Design review of a minibinder against mitomycin resistance protein

The binder covered a patch of helices and loops on the mitomycin resistance protein from Burkholderiales, a surface that mixed aromatic, aliphatic, polar and charged side chains. All structures and binding effects described here were computed, and none was measured.

Target sequence: MSIKPPEKATRALECRSLEQIPNIGYALAADLRSIGIQWPADLIGRNAFALYLMLCKHTGVLQDPSVLDTFLAAVDFMSGSPAAPWWHYTAIRKEKYGQALQTLIDDDRSAPHRVEEAFAMYGP

Starting binder, 65 residues: PSFRGSAMTEEDMIEQARFEWEENGEEAALEFLKSGAVLEALGDDIARWKNFAKRVMAELRKEAQ

Modelled complex:
């Protein structure tokens, strides 16, 4: 996880690159590009859990839950919410996606390709 | 290539708390350490979590002195 990328935007309108989005460092920015998110505005209206699943499928590895927290924060920020640290989203993630994520974790230990099945439910 | 974001380690959490302190002050660092994210990373172990938060805050306070 990147520690301190280029100067962060304080509002969505100020973002010119993915790395300026709060909580998004070099590695996650490259990851987002790899799944088709080229620009900050591409996050508007996106489903953070769907993006998380796309990344897991693209990399072939189930990503740490904090990545989903980070995507939740990024989508909110680009949709006009104030900047907030990714760990403010852990409670929300556990409420909305805790069971789904736990199922993915359990399935990954026995059948790693089930990440594709979950992705199909959330698209693209 | 694999995302670097496998499980968040104690070292990762210490670095994040230090960053919060430097950027937003002591209270922000404590807020992070008391968050559900840190508890989860420590295996939902309440005793470990409380001990970790105390240890890290003591270390950061010493650095600030």
């Amino acid at each position: 996880m990147s520690i301190k990328p280029p100067e962060k935007a304080t509002r969505a309108l100020e973002c010119r690159s993915l790395e300026q989005i709060p909580n998004i460092g070099y590695a996650l920015a490259a990851d987002l590009r790899s799944i088709g998110i080229q620009w900050p505005a591409d996050l508007i209206g996106r489903n953070a859990f769907a993006l998380y699943l796309m990344l897991c499928k693209h990399t072939g590895v189930l990503q740490d839950p904090s990545v989903l927290d980070t995507f939740l924060a990024a989508v909110d920020f680009m949709s006009g919410s104030p900047a907030a640290p990714w760990w403010h989203y852990t409670a929300i993630r556990k409420e909305k996606y805790g069971q789904a994520l736990q199922t993915l974790i359990d399935d990954d230990r026995s059948a790693p390709h089930r990440v594709e099945e979950a992705f199909a439910m959330y698209g693209p | 290539p694999s995302f670097r974001g496998s499980a968040m380690t104690e070292e990762d959490m210490i670095e994040q708390a230090r960053f919060e302190w430097e950027e937003n002050g002591e209270e922000a660092a404590l807020e992070f350490l008391k968050s559900g994210a840190v508890l989860e990373a420590l295996g939902d172990d309440i005793a470990r979590w409380k001990n970790f938060a105390k240890r890290v805050m003591a270390e950061l306070r010493k650095e600030a002195q």

The starting design, which could not be placed reliably on the target, served as the first baseline. Each trial was made from the baseline of the moment and compared with it.

Trial 1 made Glu20→Pro in the binder's first helix, where no contacts could be assigned. The variant ranked lower and was dropped. Its placement was also uncertain, but proline lacks a backbone amide hydrogen and may have disrupted the helix.

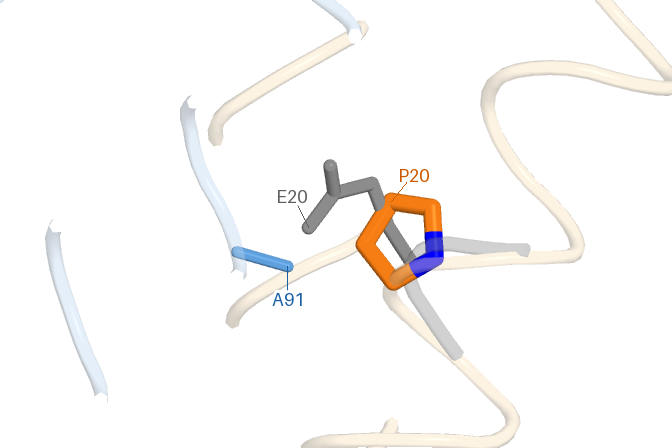
Glu20→Pro near target Ala91, with the old side chain in gray, the new one in orange and the target in blue. These views use one predicted model apiece and draw its polar contacts as dashes; the description keeps to bonds found in a majority of the models.

Trial 2 combined Met8→Leu + Glu40→Leu + Asp44→Lys, changing two loop residues and a glutamate in the third helix, none with known partners. The predicted effect was negative and the baseline stayed. No dependable arrangement emerged to explain why.

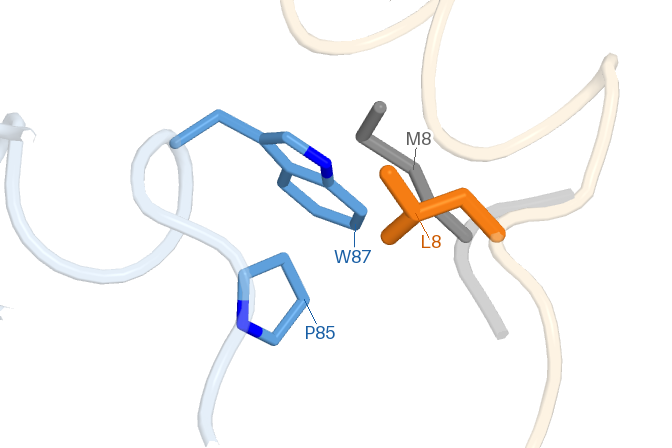
Met8→Leu with target Pro85 and Trp87.

Trial 3 made Arg4→Leu in the binder's N-terminal loop, again without defined contacts. The substitution was predicted to impair binding and was set aside. The complex remained unresolved, leaving the cause open.

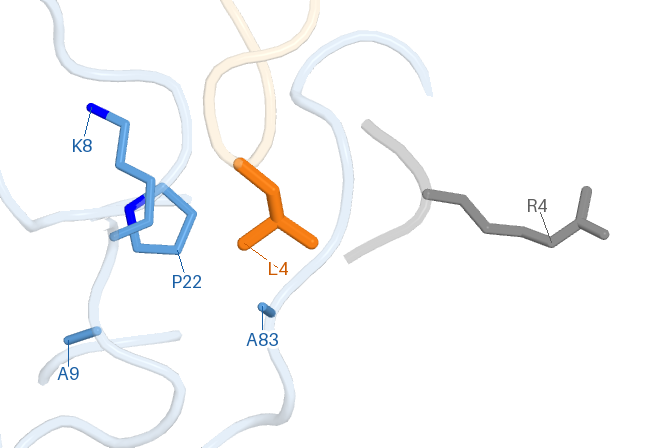
Arg4→Leu with target Lys8, Ala9, Pro22 and Ala83.

Trial 4 made Asp44→Asn, removing the charge from a loop residue with no established partner. It ranked lower and was not kept. Both variants that replaced this aspartate had fared worse, but no trustworthy contacts showed why.

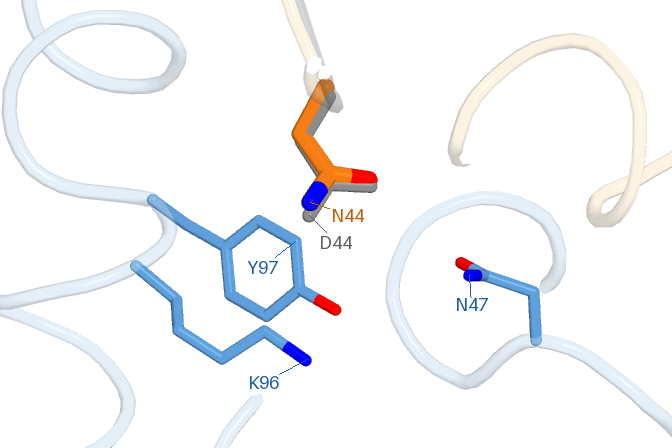
Asp44→Asn with target Asn47, Lys96 and Tyr97.

Trial 5 made Glu31→Asp in the second helix, shortening an acid whose contacts were undefined. This was predicted to be advantageous and became the baseline. The binder now took a definite position, with Asp31 hydrogen-bonding to target Trp87 and His88 and resting against the histidine. Aspartate is one methylene shorter and less flexible than glutamate, so it probably held its carboxylate where these two residues could reach it.

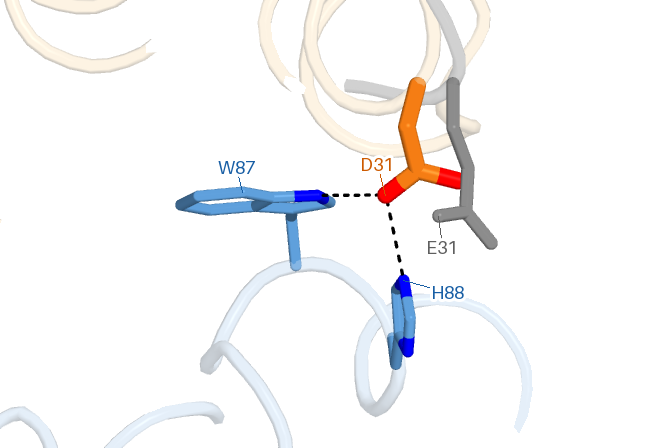
Glu31→Asp with target Trp87 and His88.

Trial 6 combined Pro1→Thr + Gly5→Val + Phe32→Ile. Pro1 had lain against target Leu28 and Trp86, Gly5 had made a backbone hydrogen bond to target Gln63, and Phe32, in the second helix, had contacted target Trp86 and Trp87. The set was predicted to be severely damaging and was discarded. The binder lost its defined position. Removing an aromatic ring from two tryptophans was a plausible cause, though replacing proline and glycine could also have reshaped the loop.

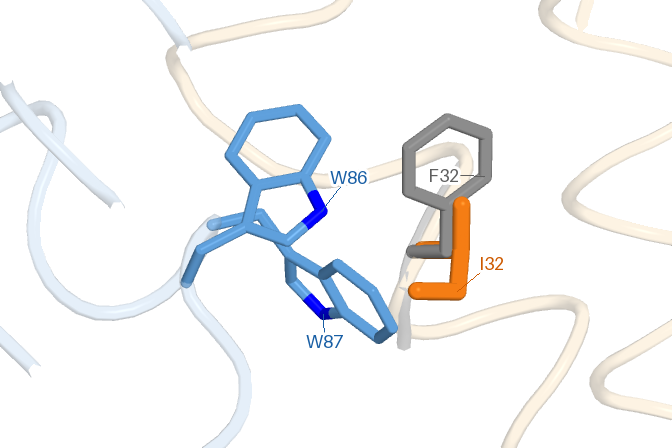
Phe32→Ile with target Trp86 and Trp87.

Trial 7 made Asp31→Tyr at the residue hydrogen-bonded to target Trp87 and His88. The modelled interaction got much weaker, so aspartate stayed. The variant could not be placed reliably. Like the earlier comparison with glutamate, this suggested a site suited to a short acid, which a bulky, neutral ring could not imitate.

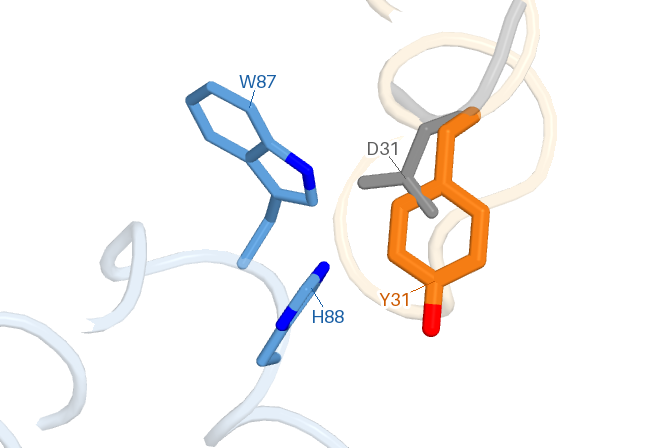
Asp31→Tyr with target Trp87 and His88.

Trial 8 combined Phe3→Lys + Ser6→Asn + Ser35→Val, all in loops. Phe3 had rested on target Asp64 and Ser66, Ser6 had grazed that aspartate, and Ser35 had sat against target Trp87. The variant ranked far lower and was dropped. It had no clear binding mode. Loss of the phenyl ring or crowding of the tryptophan by valine could have been responsible, but the effects were not separable.

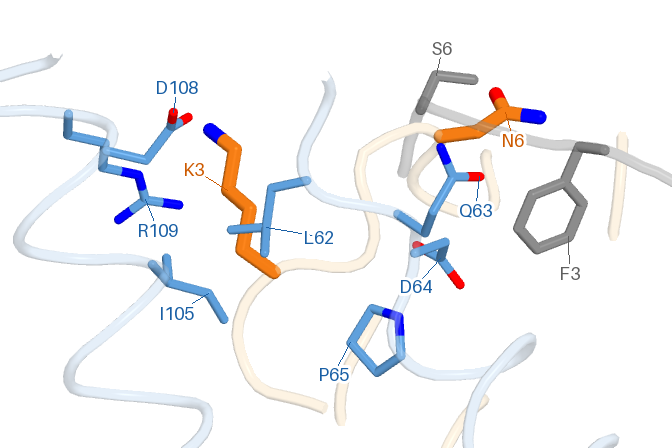
Phe3→Lys + Ser6→Asn with target residues including Leu62, Gln63, Asp64 and Pro65.

Trial 9 combined Gln16→Glu + Trp21→Phe + Gly36→Glu. In the first helix, Gln16 had brushed target Trp87 and Trp21 had lacked a consistent partner. Gly36, in the third helix, had only just reached target Thr90. The predicted effect was positive, and all three were carried forward. Glu36 lay against target Thr90 and Lys94, forming a salt bridge with the lysine. Binder Glu16 and Ala37 both settled against target Trp87, while Gly5 lost its hydrogen bond. The new charge pair was a likely contributor, although it was never tested alone.

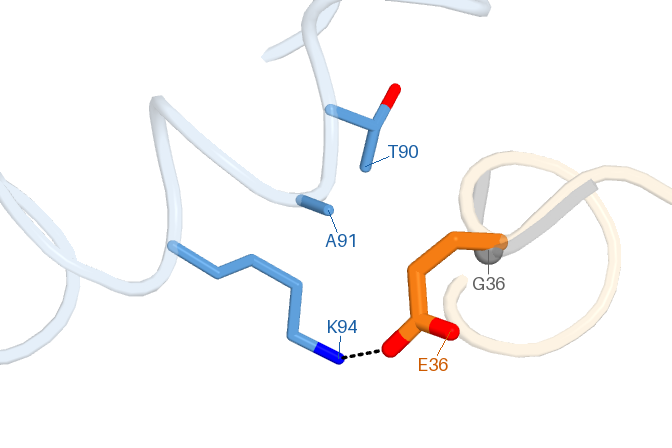
Gly36→Glu with target Thr90, Ala91 and Lys94.

Trial 10 made Ala7→Ile at a loop position in marginal contact with target Asp64. It was predicted to be tolerated, ranking about level, and the baseline was unchanged. Isoleucine made the same faint contact, so its extra bulk apparently found little to cover.

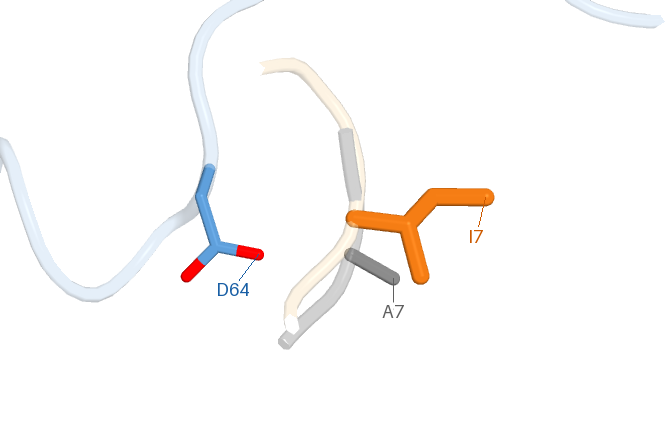
Ala7→Ile with target Asp64.

Trial 11 combined Ser6→Asn + Glu20→Gln. Ser6 had skimmed target Asp64, and Glu20 had leaned on target Trp87. The modelled interaction got stronger, and the pair joined the baseline. Both residues kept their predecessors' contacts, and binder Gly5 regained its backbone hydrogen bond to target Gln63. A neutral amide may have suited the tryptophan better than a charge, or the loop may have shifted favorably. Asn6 now seemed a less likely explanation for trial 8.

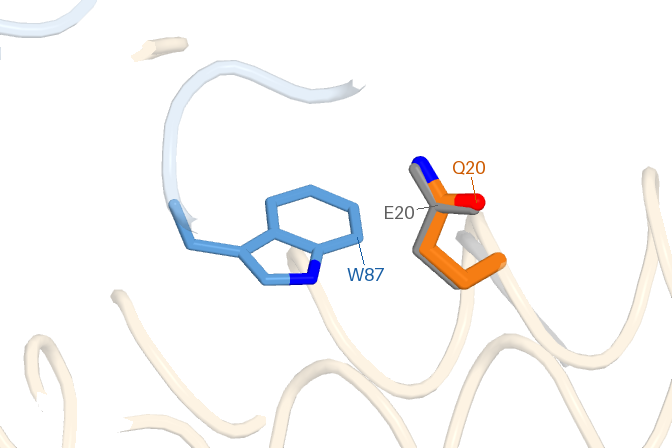
Glu20→Gln with target Trp87.

Trial 12 combined Ser2→Glu + Ala7→Ile + Ala28→Val. Ser2 had made no lasting contact, while Ala7 and Ala28 had lightly touched target Asp64 and Trp87, respectively. The set was predicted to improve binding and was adopted. Val28, in the second helix, now pressed against target Trp87, and binder Glu16 gave up its packing there. Glu2 and Ile7 gained no contacts. Since Ile7 alone had been neutral, fuller nonpolar coverage of the tryptophan by valine was the simplest, though unproven, explanation.

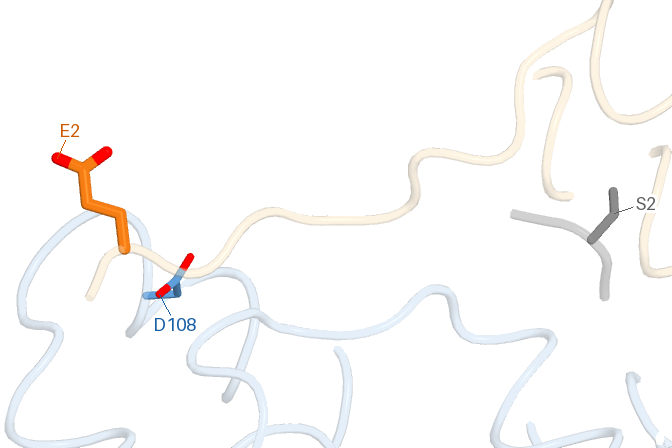
Ser2→Glu with target Asp108.

Trial 13 combined Phe3→His + Phe32→Ile. In this baseline Phe3 had only grazed target Val61, whereas Phe32 had spanned target Trp86 and Trp87. The predicted effect was strongly negative, and both phenylalanines were retained. The binder's placement became uncertain, as in the other variant carrying Ile32. That pointed toward a need for the ring at position 32, although neither trial isolated it.

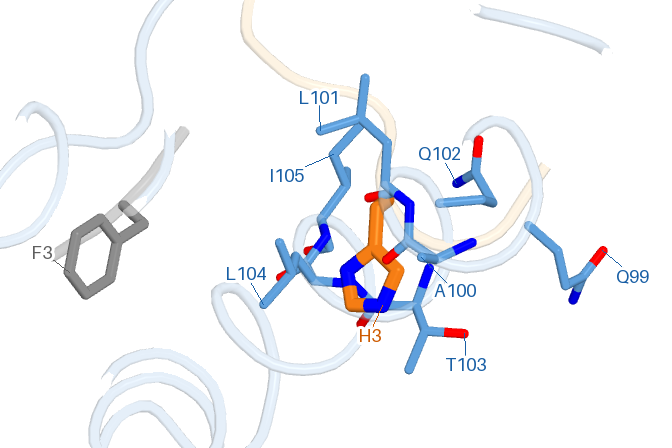
Phe3→His with the target stretch from Gln99 to Ile105.

Trial 14 made Trp49→Gln in the fourth helix, where the tryptophan had no persistent contact with the target. The variant ranked higher and became the baseline. Glutamine found no partner either, but binder Pro1 gained contacts with target Leu28 and Thr70. Local contacts did not explain the gain, which may have come indirectly through the binder's fold or seating.

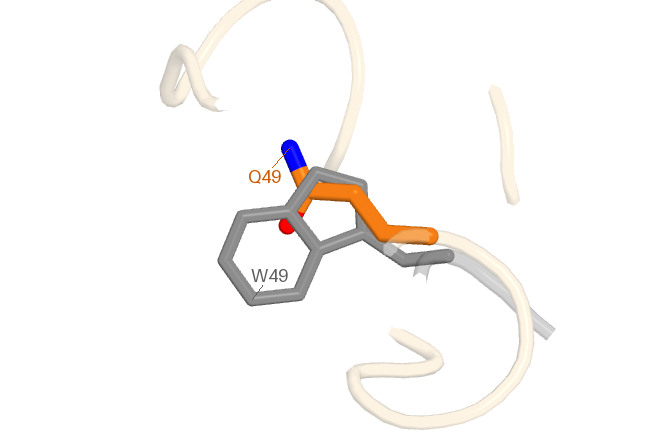
Trp49→Gln, with no target residue near enough to be drawn.

Trial 15 made Met8→Ser at a loop residue that had packed against target Trp86 and formed a backbone hydrogen bond to target Asp64. It was predicted to be advantageous and was kept. Ser8 merely brushed the aspartate, but contacts changed around it. Binder Ile7 moved onto target Trp86, Glu16 hydrogen-bonded to the same tryptophan, and Glu2 formed a salt bridge with target Lys8. Binder Pro1 left target Leu28, Thr70 and Trp86. The smaller side chain probably let the loop resettle, giving earlier substitutions new partners.

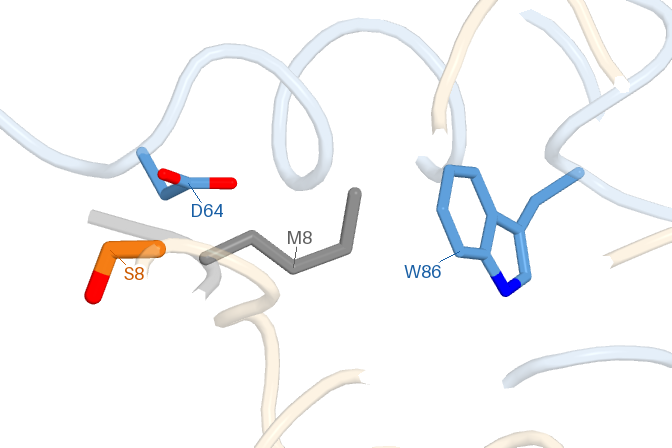
Met8→Ser with target Asp64 and Trp86.

Trial 16 combined Phe3→Leu + Asn6→Glu. Phe3 had nestled against target Leu28, Ser66 and Trp86, and Asn6 had made glancing contact with target Asp64 and Ser66. The modelled interaction got far weaker, and the pair was rejected. Leu3 held no stable contact, Glu6 remained peripheral, and the salt bridge from Glu2 to target Lys8 disappeared. Leucine may have failed to fill the ring's place, and glutamate may have been repelled by target Asp64.

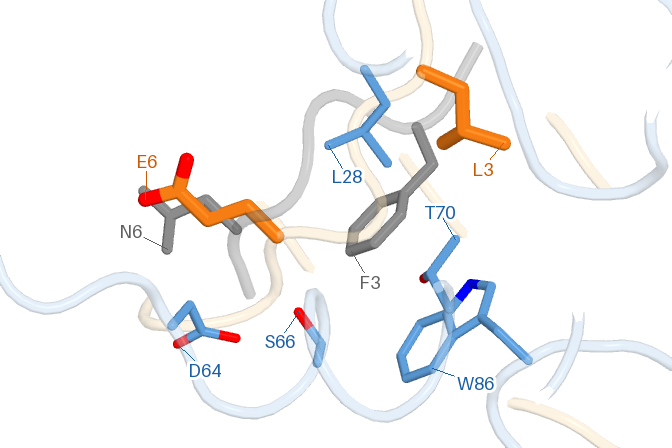
Phe3→Leu + Asn6→Glu with target Leu28, Asp64, Ser66, Thr70 and Trp86.

The best design was the one from trial 15, which ranked far higher than the start and had a confidently predicted interface. It carried Ser2→Glu + Ser6→Asn + Ala7→Ile + Met8→Ser + Gln16→Glu + Glu20→Gln + Trp21→Phe + Ala28→Val + Glu31→Asp + Gly36→Glu + Trp49→Gln.

Final sequence: PEFRGNISTEEDMIEEARFQFEENGEEVALDFLKSEAVLEALGDDIARQKNFAKRVMAELRKEAQ

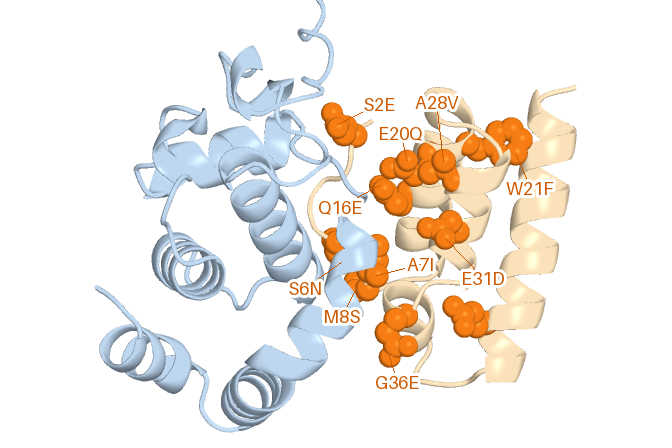
The final complex, with the target in pale blue, the binder in pale orange and side chains that differ from the start as orange spheres.

Overall, the predictions favored a binder built around target Trp86 and Trp87. The clearest preference was for a short acid at binder position 31, hydrogen-bonded to target Trp87 and His88. In the favored arrangement, the binder's aromatic Phe32 spanned both tryptophans. Its uncharged Gln20, Val28 and Ser35 covered target Trp87, while its nonpolar Phe3, Ile7 and Ala37 covered target Trp86, with a hydrogen bond from Glu16. Binder glutamates at positions 2, 36 and 40 paired with target Lys8, Lys94 and Arg93, respectively, though their individual worth was not established. The predictions also preferred serine to methionine at binder position 8 and glutamine to tryptophan at 49. They disfavored proline at helical position 20, a longer or bulkier residue at 31 and, on the evidence of combined substitutions only, replacing either Phe3 or Phe32.